The target is an MPN domain-containing protein from the Bacteroidota/Chlorobiota group.

Target sequence: MTKEFHTNISQITLQYQRKVKANERPKISSALRAYQLFRANWDDMTINLFEEFKILLLDRNNCCMGIVPIAKGGVSGVTVDPKLIFASALKARACGIILGHNHPSGGLKASSADKAITRKIVQGAHYLDISILDHLIVTDDEYYSMADDNLVSFTL

Starting minibinder sequence: SAFFRITAPARLERPIVDFLREAARRRGAPAEPFFLVQPERVGGRPYVTIDAWVPLDDALGDSLHEELSDYLRDLARRN

None of these binders has been made or assayed, so every structure and every effect on binding is a prediction.

Adding F3I to the binder is predicted to weaken binding. The binder's Phe3 lies in its first strand, where it forms a backbone hydrogen bond with target Gln17 and rests against Gln17 and Val20. With isoleucine there, no reliable binding arrangement emerges. A side chain branched close to the backbone may fit this spot poorly, and the starting design is kept.

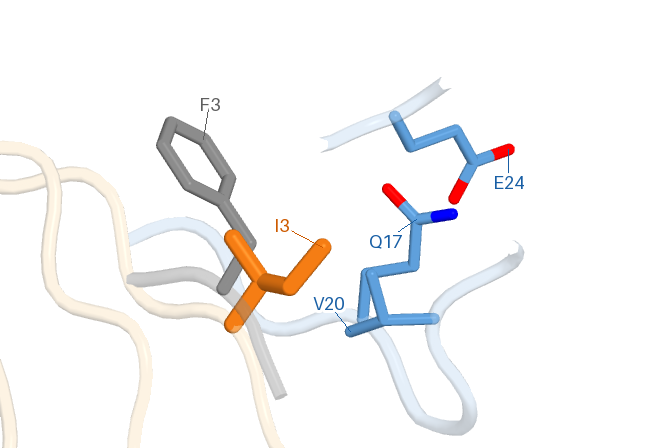
F3I beside target Gln17, Val20 and Glu24, with the old side chain in gray, the new one in orange and target residues in blue. Throughout, dashed lines are the polar contacts of just the one model drawn; the description keeps to bonds found in a majority of the models.

When it comes to S1D, predicted binding stays about where it was. At the binder's N-terminus, Ser1 makes backbone hydrogen bonds with target Lys19 and Val20. Aspartate preserves them and adds a salt bridge to target Arg25. A charge pair at a mobile chain end may be worth little, since water competes for both partners. The replacement is not carried forward.

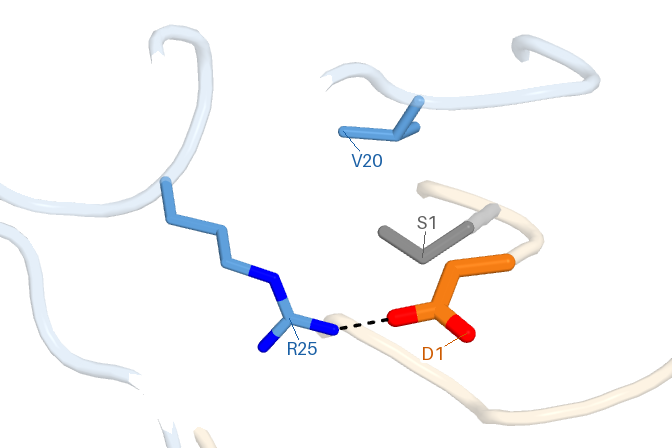
S1D with target Val20 and Arg25.

As for R5Q, the binder is expected to bind about as well as before. Arg5, in its first strand, pairs with target Gln15 through the backbone and also lays its side chain against that residue. Glutamine keeps the hydrogen bonding but gives up the packing, which suggests that the backbone does most of the work here. Arg5 stays.

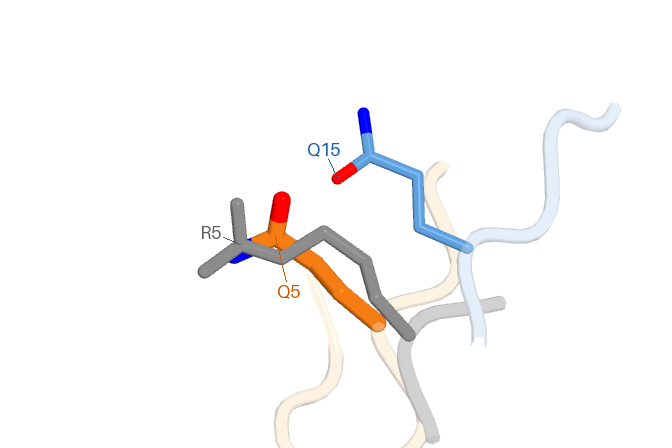
R5Q with target Gln15.

The pair F34Y and D62W is worth a look, because it impairs predicted binding. Phe34, in the binder's second strand, sits against target Pro26, Cys64, Met65 and Gly66. Asp62, in its second helix, hydrogen-bonds to target Tyr16 and forms a salt bridge with Arg18. The variant has no dependable placement on the target. Either a hydroxyl in a largely nonpolar site or a bulky ring in place of a paired charge could be responsible, and both replacements are dropped.

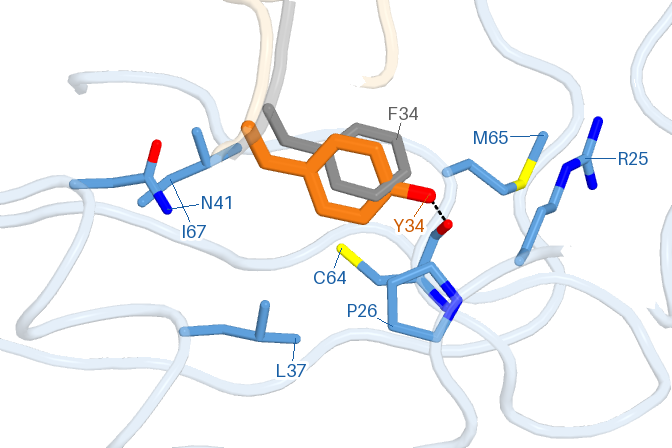
F34Y with target Arg25, Pro26, Leu37, Asn41, Cys64, Met65 and Ile67.

Introducing F3V is expected to make binding weaker. The binder again has no well-defined position once the ring that covers target Gln17 and Val20 is replaced. Valine and isoleucine both branch at the beta carbon, so their shared shape may be the difficulty, although no contacts are available to confirm it. The starting design remains the best design so far.

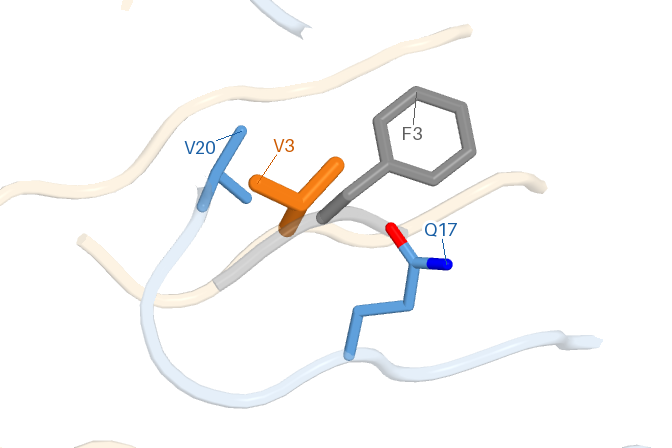
F3V with target Gln17 and Val20.

Now, with F3S and L36E together, predicted binding gets much better. The binder's Ser3 retains the backbone hydrogen bond to target Gln17 while losing the packing of the ring. In the second strand, Leu36 touches target Leu37, whereas Glu36 lies against Pro26 and forms a salt bridge with Arg33. The binder's Trp53 also gains a hydrogen bond to the backbone of target Glu24.

The new charge pair is an appealing explanation, but this variant alone cannot divide the credit. Both replacements are carried forward in the best design so far.

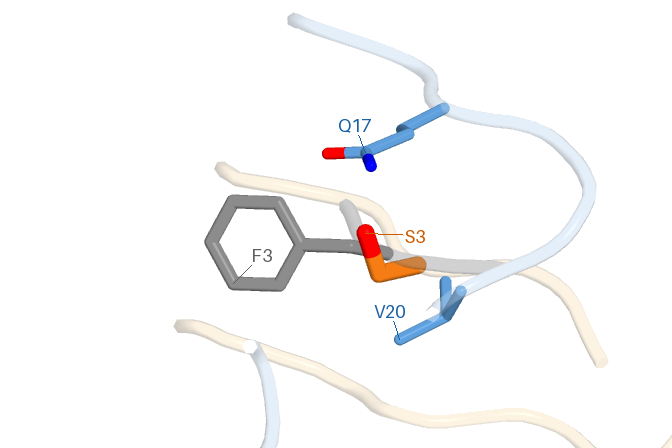
F3S with target Gln17 and Val20.

With A76K, the binder ends up binding far worse in the prediction. Ala76, late in its second helix, nestles against target Phe5 and Ile12. The lysine variant yields no trustworthy complex. A methyl group suits close contact with these hydrophobic residues, where a long, charged side chain probably finds neither room nor a partner. Ala76 is retained.

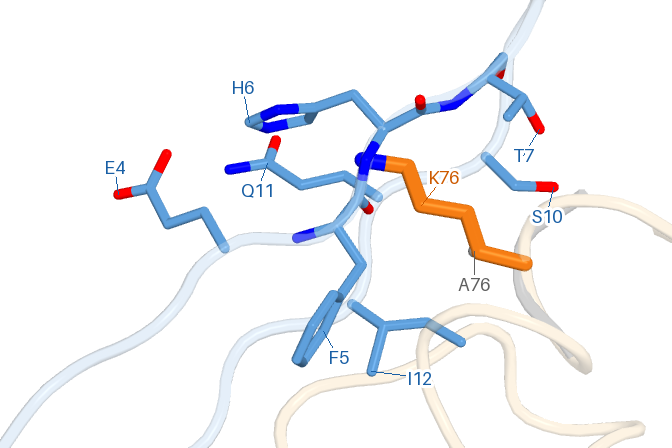
A76K, with the variant overlaid on the earlier design's pose, near target Glu4, Phe5, His6, Thr7, Ser10, Gln11 and Ile12.

The combination of G61H and R73F merits a look, because it greatly impairs predicted binding. Both positions are in the binder's second helix. His61 keeps the backbone hydrogen bond that glycine makes to target Tyr16 and adds packing against it, while Phe73 contacts target Phe5 just as arginine does.

Elsewhere, the binder's Asp58 loses its packing with target Arg18, and its His65 loses contact with target Leu14. The added bulk may nudge the helix away from the target, though neither replacement can be singled out. Neither is kept.

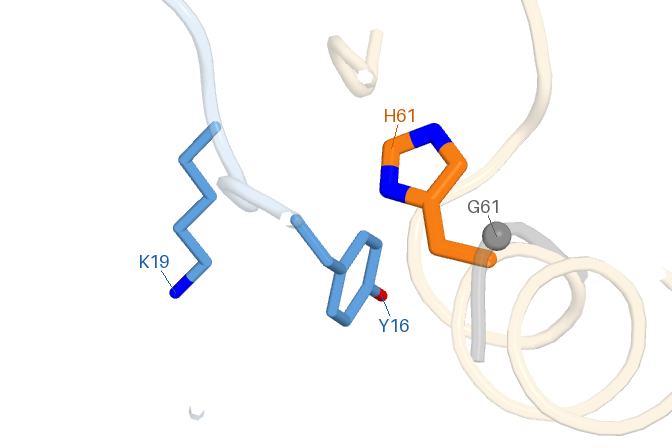
G61H with target Tyr16 and Lys19.

Adding S3F and F34E is predicted to make binding much weaker. The first restores the binder's original ring beside target Gln17. The second puts a carboxylate where Phe34 meets target Pro26 and the stretch from Cys64 to Ile67. No convincing bound arrangement results. Burying a charge in that mostly nonpolar site is the likelier problem, although the two changes are not separated here. The variant is set aside.

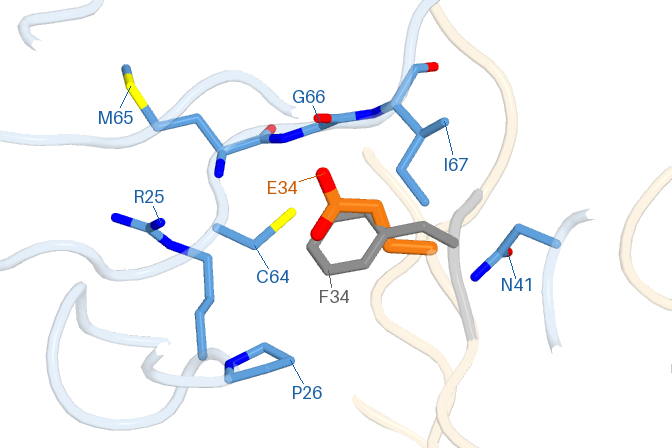
F34E, with the variant overlaid on the earlier design's pose, near target Arg25, Pro26, Asn41, Cys64, Met65, Gly66 and Ile67.

When it comes to E13R, computed binding gets better. Glu13, in the binder's first helix, has no consistent contact with the target, and arginine only grazes target Asp44. The neighboring binder residue Arg14 regains packing against target Met45, while Trp53 loses its hydrogen bond to target Glu24.

These small changes do not fully explain the gain. Exchanging a negative charge for a positive one near target Asp43 and Asp44 plausibly helps, because charges interact without touching. Arg13 joins the best design so far.

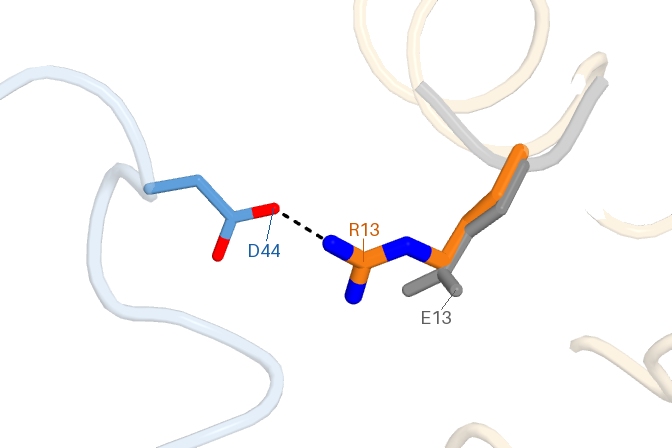
E13R with target Asp44.

As for S3F on its own, predicted binding ends up much as before. The binder's Phe3 recovers its packing against target Gln17 and Val20, and the backbone hydrogen bond persists, so the ring appears to be optional. This points to L36E as the main source of the earlier large gain, and to F34E as the main source of the loss when paired with S3F. Both remain inferences, since the binder now also carries Arg13. Ser3 stays.

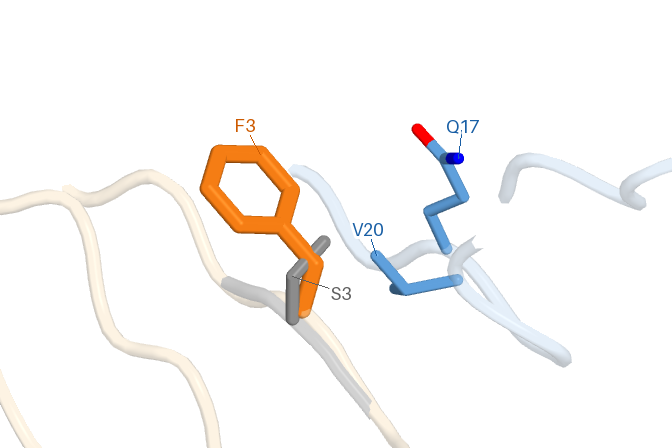
S3F with target Gln17 and Val20.

Making E36W and Y47S together is instructive, because it sharply reduces predicted binding. The binder's Trp36 spreads over target Arg33, Gln36 and Leu37, but lacks the glutamate's salt bridge to Arg33 and its contact with Pro26. In the third strand, Tyr47 only brushes target Gln11, and serine makes no lasting contact.

Losing the salt bridge is a reasonable explanation, though removing the tyrosine could also unsettle the binder's own fold. Both replacements are discarded.

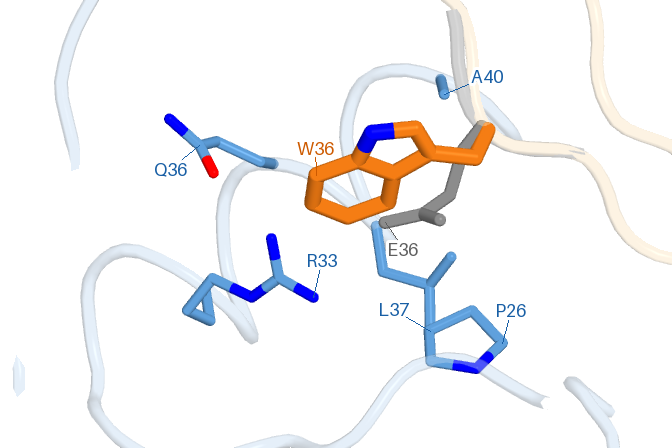
E36W with target Pro26, Arg33, Gln36, Leu37 and Ala40.

Adding F34I to the binder is expected to make binding tighter. Like phenylalanine, Ile34 contacts target Pro26, Cys64 and Gly66. It leaves Met65 and engages Leu37, Asn41 and Ile67. The preceding binder loop also makes new contacts, with Pro30 against target Lys91 and Ala92, and Ala31 against target Gly66.

A compact, nonpolar side chain seems to fit this hollow better and let the loop come closer. Some contacts are lost, including the salt bridge from binder Asp58 to target Lys19, but the variant becomes the best design so far.

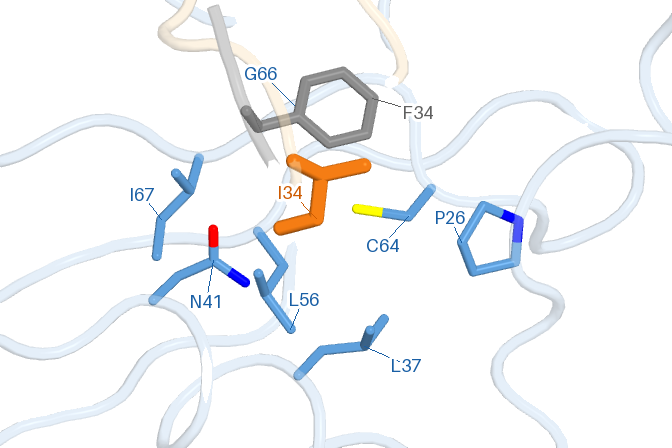
F34I with target Pro26, Leu37, Asn41, Leu56, Cys64, Gly66 and Ile67.

Now, in the case of R77N, predicted binding gets worse. Near the end of the binder's second helix, neither arginine nor asparagine makes a persistent contact with the target. Farther away, the binder gains a little packing, and its Asp58 loses a hydrogen bond to the backbone of target Lys19. The contacts offer no clear explanation, though asparagine's lower tendency to form a helix may matter. Arg77 is kept.

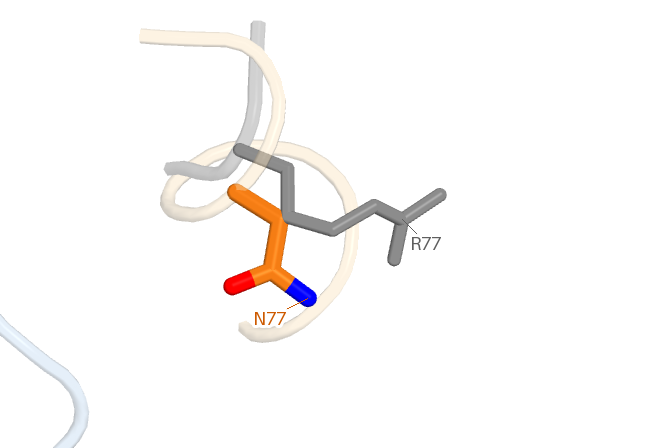
R77N, with no target residue near enough to be drawn.

With R73L, the binder is predicted to bind about as well as before. Arginine and leucine at this second-helix position both lie against target Phe5. The contact probably needs only some hydrocarbon surface, which the stem of arginine already supplies, and the positive charge appears dispensable. The best design so far is unchanged.

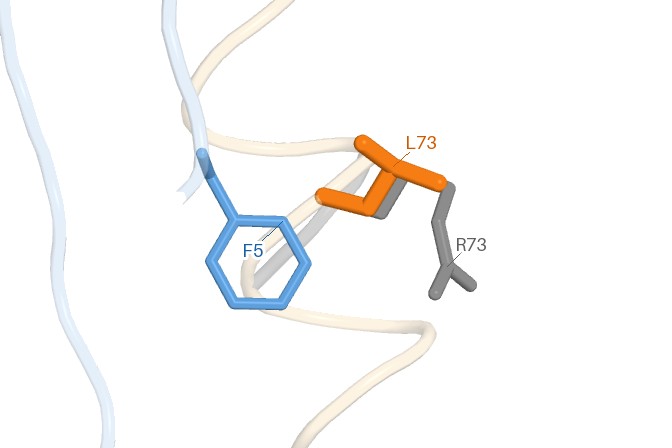
R73L with target Phe5.

I34H is worth a look, because it severely impairs computed binding. The binder's His34 still touches target Pro26, Leu37, Cys64 and Ile67, but trades Asn41 and Gly66 for Met65. Nearby, binder Glu32 loses its packing with target Ile67, and binder Glu36 loses its packing with target Leu37.

A polar ring probably suits this hollow poorly and disturbs its neighbors. That reading agrees with the losses in the variants carrying tyrosine or glutamate here. Ile34 stays.

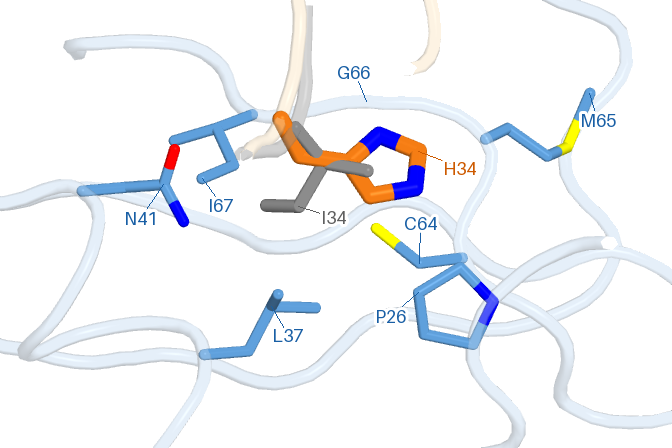
I34H with target Pro26, Leu37, Asn41, Cys64, Met65, Gly66 and Ile67.

Introducing L68I is expected to make little difference to binding. Leu68, in the binder's second helix, presses against target Leu14, which isoleucine only just reaches. The binder's Ile34 also loses contact with target Pro26. Other binder residues, including Phe4, Ile6 and Leu72, surround the target's Leu14 and may make up for the looser fit. Leu68 is retained.

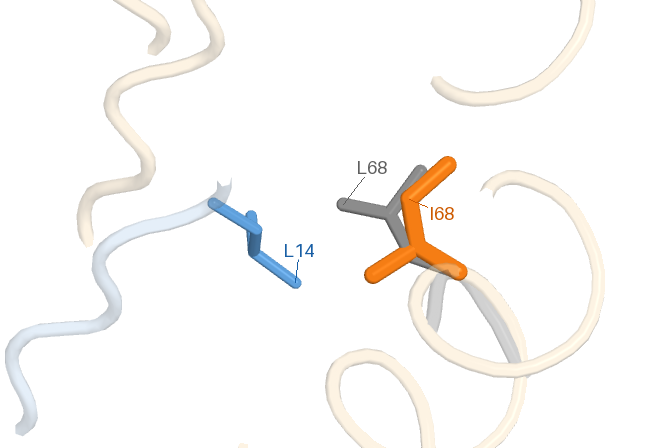
L68I with target Leu14.

When it comes to E32K, predicted binding gets far worse. Glu32, in the loop before the binder's second strand, makes a backbone hydrogen bond with target Ile67 and rests on Ile67 and Pro69. In the variant the binder shifts on the target, and Lys32 pairs with target Asp140. Binder Arg13 and Arg21 form salt bridges with target Glu142 and Asp141, respectively.

Meanwhile, binder Ser1, Arg14 and Pro30 lose their contacts with target Lys19, Asp43 and Lys91. The charge reversal may draw the binder toward a different acidic patch, where the new salt bridges do not compensate for the old fit. Glu32 stays.

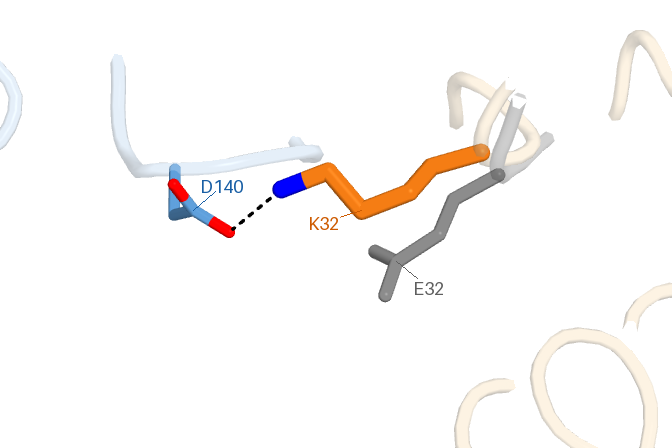
E32K with target Asp140, with the earlier binder overlaid on the variant's pose.

The best design overall carries F3S, E13R, F34I and L36E. It is predicted to bind far better than the starting design, and its interface is modelled with confidence.

Final sequence: SASFRITAPARLRRPIVDFLREAARRRGAPAEPIFEVQPERVGGRPYVTIDAWVPLDDALGDSLHEELSDYLRDLARRN

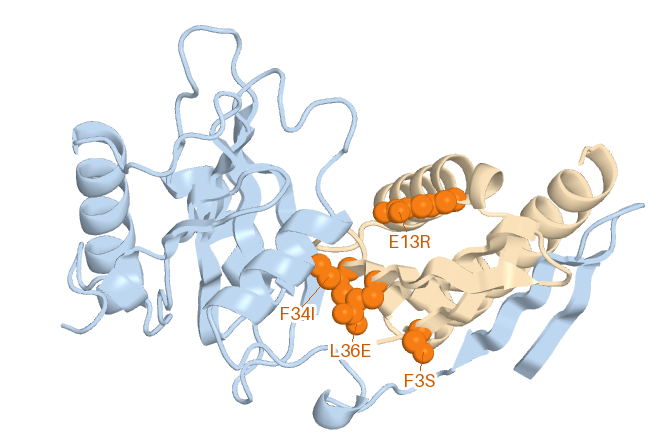
The whole final complex, with the target in pale blue, the binder in pale orange and the side chains that differ from the start as orange spheres.

The predictions favor a binder that pairs its backbone with the target's strand at Thr13, Gln15 and Gln17, using binder positions 7, 5 and 3. Side chains matter less at two of these: position 5 accepts arginine or glutamine, and position 3 accepts serine or phenylalanine, although isoleucine and valine fare worse in the starting design. Alongside the pairing, binder Phe4, Ile6, Ala8, Leu68, Leu72 and Ala76 cover a hydrophobic patch made of target Phe5, Ile12, Leu14 and Tyr16. Position 76 does much better with small, nonpolar alanine than with lysine. Gly61 and Asp62 hold the binder's helix against target Tyr16 and Arg18, and bulkier residues there appear only in variants predicted to bind worse.

At the hollow around target Pro26, Leu37, Cys64 and Ile67, the predictions favor a compact hydrophobic residue at binder position 34, with isoleucine the best of those tried. Around it they favor well-placed charges: glutamate at position 36 facing target Arg33, and arginine at position 13 near target Asp44. They argue against polar or charged groups at position 34, lysine in place of Glu32, and asparagine in place of Arg77.